The target is the addiction module toxin RelE from Flavobacteriaceae.

Target sequence: MNYKLKILPRAKFDLKEIAVWYDEEVQKGLGKRFLSSVKREMALVQKNPLFFQTKYDNNKTVLVRNFPYLIHYEIINSHIVVKAVLHTARSPKNYPK

Starting minibinder sequence: SLEDEEASVEGMLQFADLYAEPIYEGGSESWLEGFKEDFSEDAKEITGFSEEDRKKVLNAYMEAYEEDPNPEKARAAALKAYRELAAQ

Predicted starting complex, target first:
């Protein structure tokens, strides 16, 4: 049984901002590739939701393949709750609780 | 299973919210075309639906959002369309 995915408003904002930045500042179409990689990683997490270890508090992280971004999520009541998507260099003080 | 398929469709629809609002000038058309392509490919892999039926699910989302810009309601409309097609 796959866990259900829920993307919180902060994480949706993060995804939009990153994708727009790639399309505008790096290369048109790269934002689409970023979002495709995010979708792929989330699908993998849905198949094996408890595989990845907890990193801080009750949160787990997974790297977006080919991009320097971590997806921060928690498993709550058979849901994968995506809280933020942050650059790997971002200070931990800016991490979601 | 049909329950697992429905969960996958709900997950796919979470990403549709990202395309519901234009993000930048000129890029809105590129984003919309990309969304339609990604949605069609994802829905085909998940459901095995025909192109026509995948478009019905997509249009249910887009039409609901145009009427009321509420992502939760738009996702519910799309999910309802999916369930009706899956029951056939």

All structures here are modeled, and the effects on binding are estimates that no experiment has tested.

What does D38->S do in the binder's second helix? The design performs about the same in silico, so the starting sequence remains the incumbent. The aspartate forms salt bridges with target K32 and K39, whereas serine keeps only a hydrogen bond to K39. Binder L18 and W31 also lose their packing against target L35. The paired charges at this position appear dispensable.

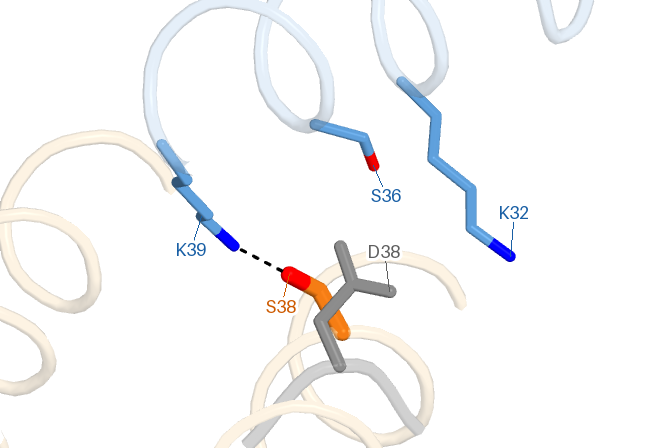
D38->S near target K32, S36 and K39, with the old side chain in gray, the new one in orange and target residues in blue. Here and below, any dashes link polar atoms that lie close in one sampled model; the text follows the consensus of the predictions, so the two can differ.

How does Y24->W fare in the first helix? By the model, it is about as likely to bind as the incumbent, which stays. The tyrosine hydrogen bonds to target D23 and rests against D23 and E24, while the larger tryptophan finds no lasting contact.

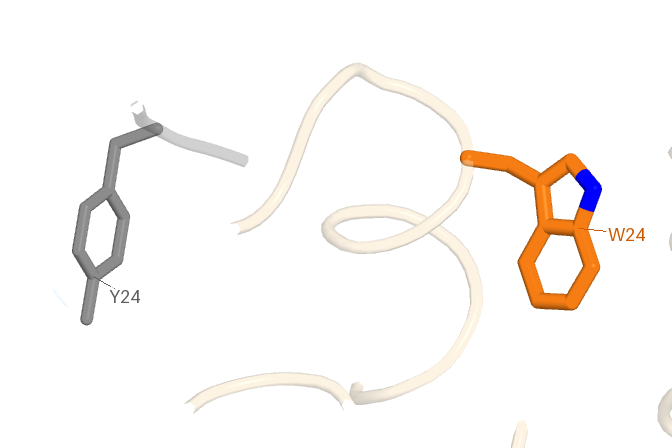
Y24->W, with the old binder overlaid on the new pose and no target residue near enough to draw.

What about an acid there, with Y24->E? This also ties in silico and is set aside. Glutamate gives up the tyrosine's contacts and makes no stable ones of its own. With two such different replacements tolerated, Y24 probably contributes little.

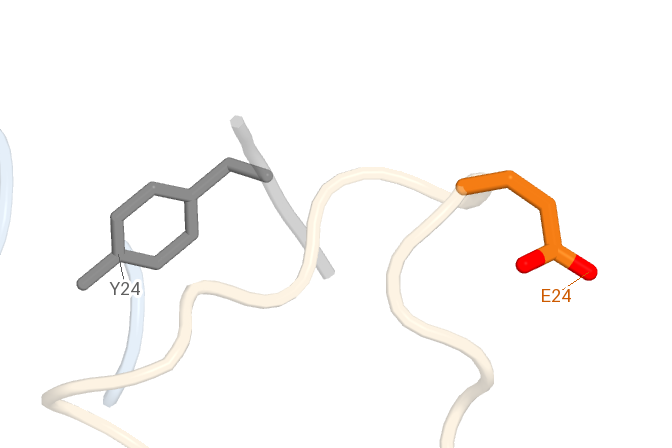
Y24->E, with the old binder overlaid on the new pose and no target residue within drawing range.

What happens with D4->A + F15->M + D17->S? The variant underperforms in silico and is dropped. In the incumbent, D4 touches target M1 and hydrogen bonds to the backbone of N2, F15 nestles among target L5, I7, V38 and K39, and D17 pairs with target K12. The variant has no reliable placement on the target. Removing an aromatic anchor and two polar partners could account for that, but their shares cannot be separated.

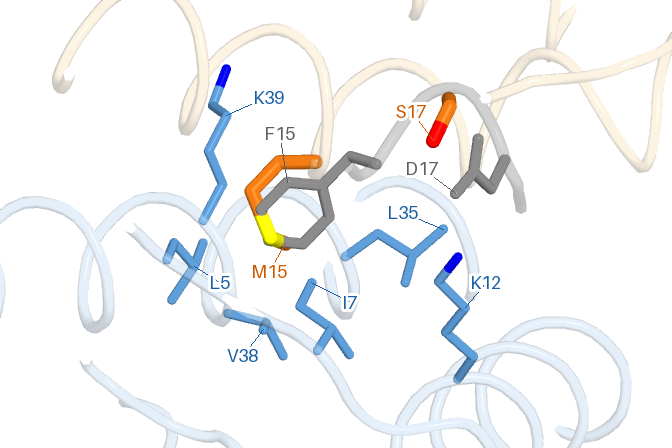
F15->M and D17->S among target L5, I7, K12, L35, V38 and K39.

Does shortening an acid with E10->D matter? Predicted binding hardly moves, and the incumbent stands. Glutamate reaches target K4 for a salt bridge, while aspartate, one carbon shorter, only grazes target L5. A new hydrogen bond between the backbone of binder A7 and target Q46 may offset the loss.

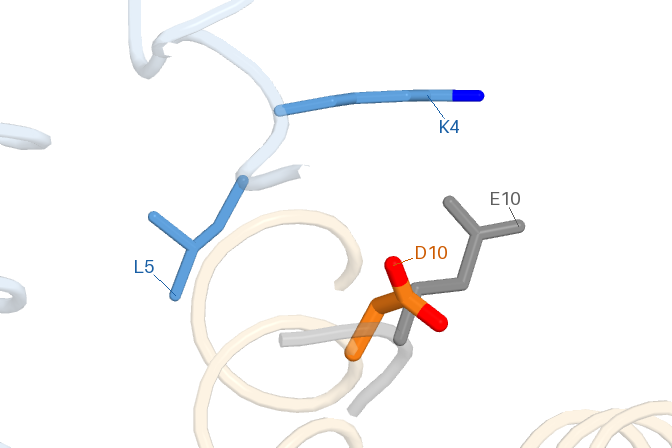
E10->D beside target K4 and L5.

How does the model respond to D4->Y + L18->W + G34->L? It finds this variant less likely to bind, so the swaps are discarded. Binder D4 originally holds target M1 and N2, L18 fits against target K12, L15 and L35, and G34 just brushes target K32. All three replacements add bulk, and the model can no longer settle on a bound arrangement. Crowding is plausible, though this round cannot locate it.

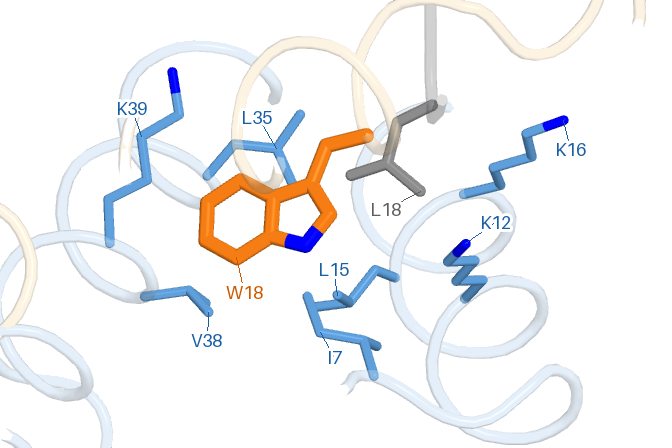
L18->W, with the variant overlaid on the earlier pose, near target I7, K12, L15, K16, L35, V38 and K39.

What comes of neutralizing a second-helix charge with E37->Q? The result is a draw in silico, leaving the incumbent in place. Glutamine is similar in size but loses the salt bridge to target K32 and makes no consistent contact. Exposed salt bridges compete with water and often add little, which may explain why both this swap and D38->S can let go of K32.

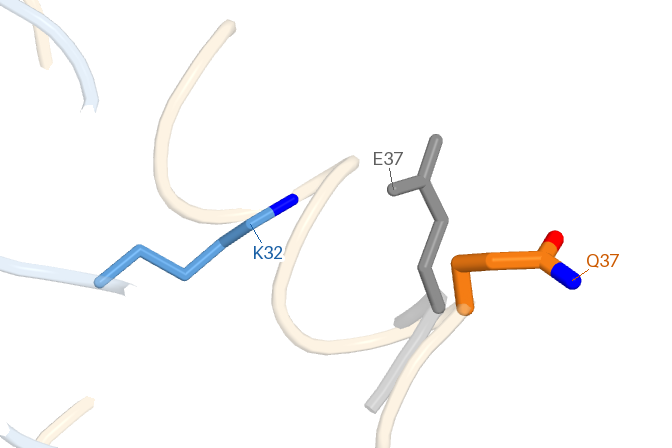
E37->Q next to target K32.

What does S8->N + G11->A + D42->E bring? It outperforms in silico and becomes the incumbent. Serine barely reaches target N2, but asparagine hydrogen bonds to it. Glycine only skims target L5, while alanine's methyl group packs against that residue, and alanine generally favors a helix more than glycine does. In the second helix, E42 preserves the salt bridge to target K39. The two new contacts are reasonable explanations, although no single swap can take the credit.

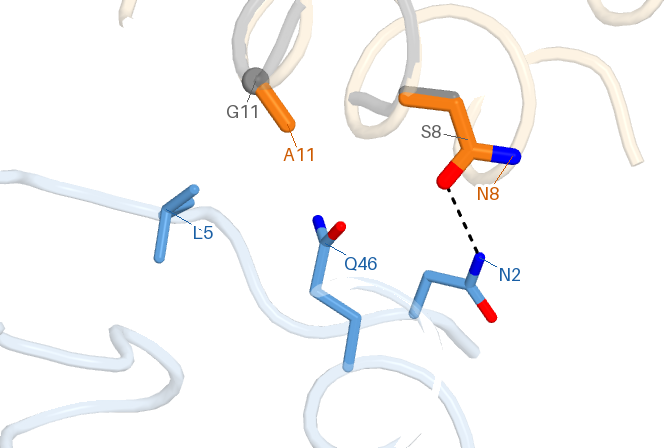
S8->N and G11->A with target N2, L5 and Q46.

How does Y19->L play out in the first helix? The design is less likely to bind, by the model, and tyrosine stays. In this incumbent the tyrosine only lightly touches target L35 and K39, whereas leucine packs against L35. That looks like a closer fit, so the contacts do not explain the result.

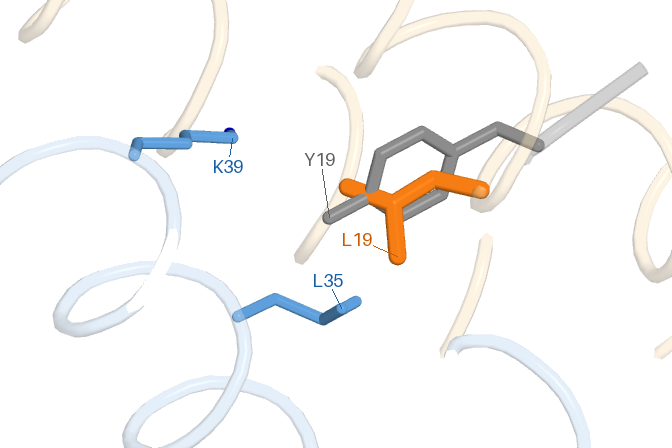
Y19->L between target L35 and K39.

What is the effect of D4->Q + F15->W + E21->D? The combination underperforms in silico and is not kept. Tryptophan retains the phenylalanine's partners and adds target M42, and D21 still forms a salt bridge with target K16. Glutamine at position 4 touches target N2 but loses both M1 and the backbone hydrogen bond, and binder N8 loses its own bond to N2. Those losses may outweigh the extra packing, though any of the three swaps could be responsible.

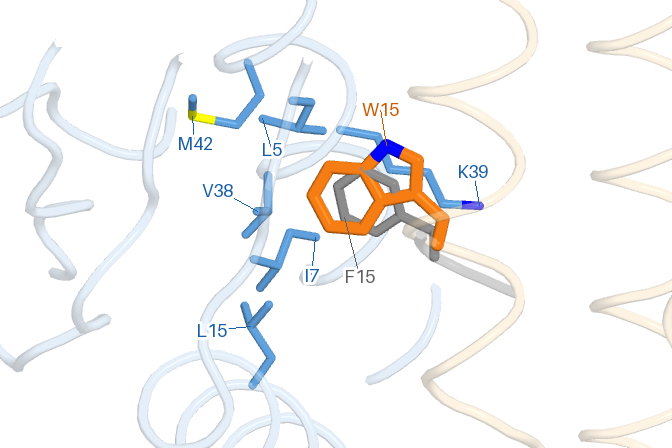
F15->W surrounded by target L5, I7, L15, V38, K39 and M42.

What does L18->W do by itself? It underperforms by a wide margin in silico and is rejected. Leucine sits against target K12, L15 and L35, and with tryptophan there the model finds no dependable pose. The site probably suits a medium aliphatic side chain and lacks room for a rigid double ring. This swap could also have been enough to spoil the earlier trio that included it.

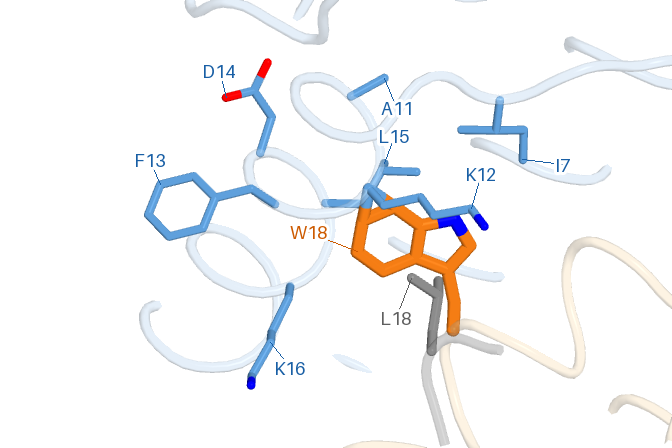
L18->W near target I7, A11, K12, F13, D14, L15 and K16.

What follows from P22->I, toward the end of the first helix? The design is far more likely to bind, by the model, and takes over as the incumbent. Proline makes no sustained contact, whereas isoleucine packs against target K16 and V20. Binder E25 also gains a salt bridge to K16, W31 gains contact with target D23, and E42 packs against target K39.

The branched hydrocarbon suits both valine and the nonpolar stem of lysine. Replacing proline also restores a backbone hydrogen bond donor, which may help the helix position its neighboring side chains.

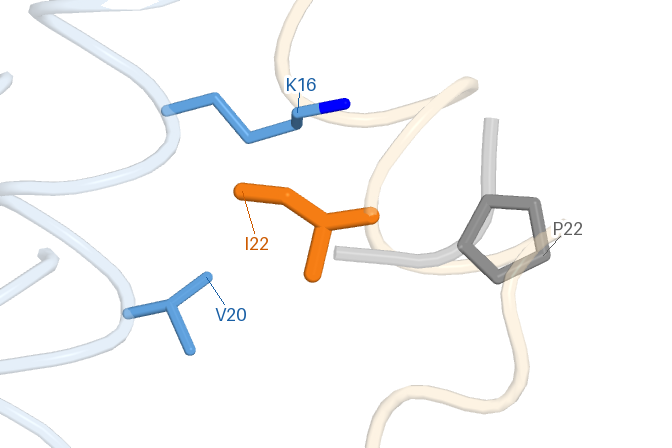
P22->I alongside target K16 and V20.

How does a smaller ring fare with W31->F? It underperforms in silico, so tryptophan is retained. From the second helix, W31 covers target A19, V20, D23 and K32. Phenylalanine keeps the first three but trades K32 for G31. Elsewhere, binder D38 gains a hydrogen bond to target S36, and E42 loses its packing on K39. The broader tryptophan ring probably fills this surface better.

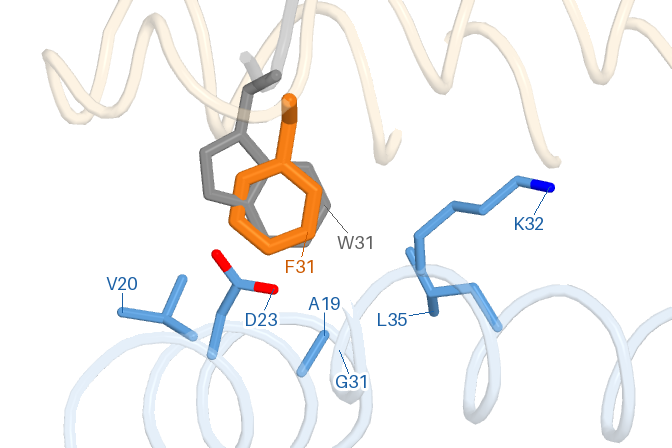
W31->F among target A19, V20, D23, G31, K32 and L35.

What does Y19->L do with I22 in place? Once again the model rates it less likely to bind, and it is dropped. Here the tyrosine packs against target L35 and hydrogen bonds to K39, while leucine only grazes both. Binder E42 also stops packing on K39. Leucine falls short in both backgrounds, suggesting that tyrosine's reach or polar tip matters, even though the hydrogen bond appears in only one.

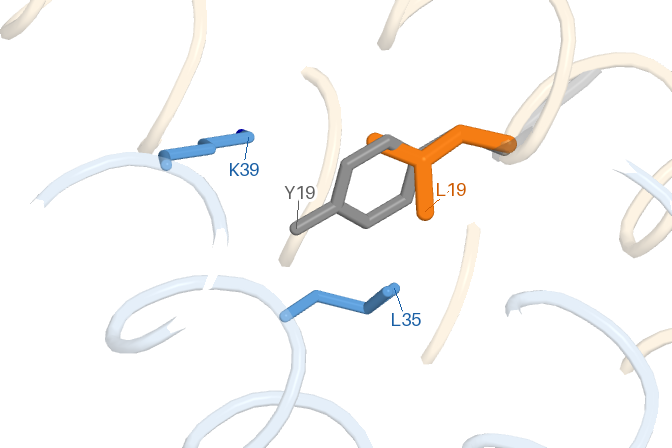
Y19->L in the I22 background, with target L35 and K39.

Where does S30->L + W31->F + P71->N lead? It heavily underperforms in silico, and the incumbent holds. Serine lightly touches target K28 and K32, and leucine now packs on K28. F31 loses the tryptophan's contacts with target V20 and K32 while picking up G31. In the fourth helix, N71 brushes target K12, where proline had no regular contact.

Binder D17 also loses its salt bridge to K12, although binder R75 no longer puts a like charge nearby. The setback exceeds that of W31->F alone, so one or both of the other swaps probably add to it.

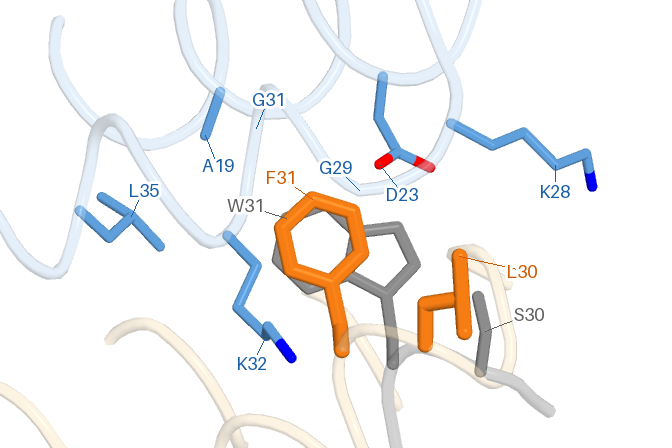
W31->F and S30->L with target A19, D23, K28, G29, G31, K32 and L35.

What about E10->K + E21->D + E42->K? The variant is much less likely to bind, by the model, and is discarded. In the incumbent, E10 pairs with target K4, E42 pairs with target K39, and E21 only grazes target K16. No trustworthy pose emerges after the swaps. Two of them put lysine where an acid faced a target lysine, so repulsion is a likely cause, though neither is tested alone.

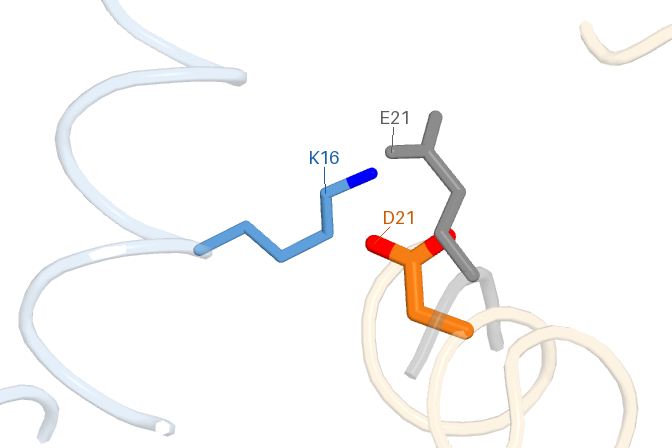
E21->D near target K16, with the variant overlaid on the earlier pose.

How does A7->F + E10->P + E42->R turn out? It underperforms sharply in silico and is not carried forward. The small A7 lies close to target N2, Y3, K4 and Q46, while E10 and E42 supply the salt bridges to K4 and K39. The model cannot place the variant with confidence. Phenylalanine may crowd the interface, proline may disrupt the first helix, and arginine may repel K39, but the effects are entangled.

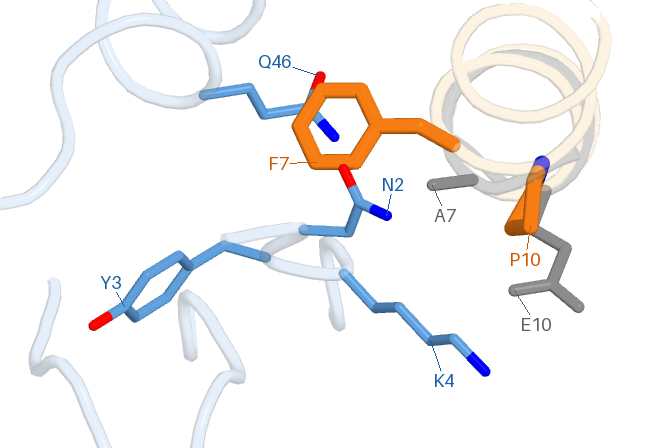
A7->F and E10->P near target N2, Y3, K4 and Q46.

Does A60->E in the third helix change anything? It performs on a par with the incumbent in silico and is not adopted. Neither side chain has a persistent contact with the target. The salt bridge between binder E25 and target K16 disappears with no evident cost.

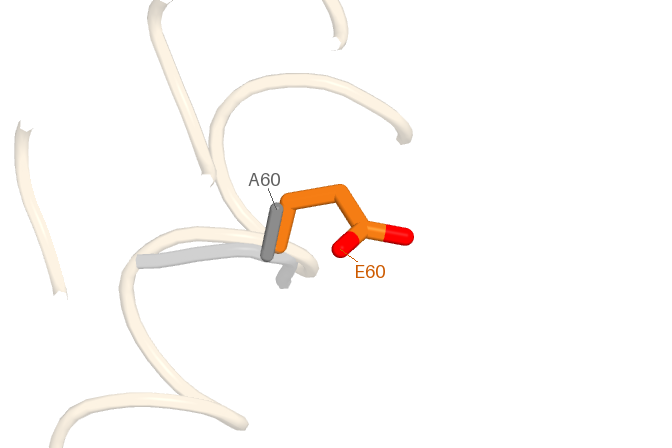
A60->E, with no target residue close enough to show.

The best design overall carries S8->N + G11->A + D42->E + P22->I. It is modeled with a confident interface and is predicted to be far more likely to bind than the starting design.

Final sequence: SLEDEEANVEAMLQFADLYAEIIYEGGSESWLEGFKEDFSEEAKEITGFSEEDRKKVLNAYMEAYEEDPNPEKARAAALKAYRELAAQ

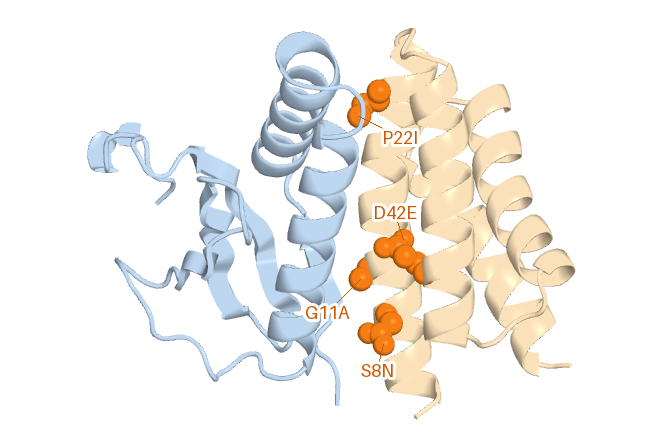
The whole final complex, with the target in pale blue, the binder in pale orange and side chains that differ from the start as orange spheres.

For this target, the predictions favor a first helix that presents well-sized nonpolar side chains. Binder A11 meets target L5, F15 lies among L5, I7, V38, K39 and M42, and L18 fits against K12 and L15. Single swaps give the clearest support to leucine at 18, tyrosine at 19 by target L35 and K39, isoleucine at 22 on target K16 and V20, and the second helix's tryptophan at 31 over target A19, V20, D23 and K32.

Around that core, the favored design uses binder D4 and N8 to hydrogen bond to target N2, and Q14 to bond to the backbone of target I7. Acids face the target's lysines: E10 to K4, D17 to K12, E25 to K16, and D38 and E42 to K39. Some individual salt bridges are expendable, and binder positions 24, 37, 38 and 60 tolerate the swaps tried.

The predictions argue against tryptophan at 18, leucine at 19, proline at 22 and phenylalanine at 31. With less certainty, since the evidence comes from combined swaps, they also discourage giving up D4 or placing positive charges opposite target K4 and K39.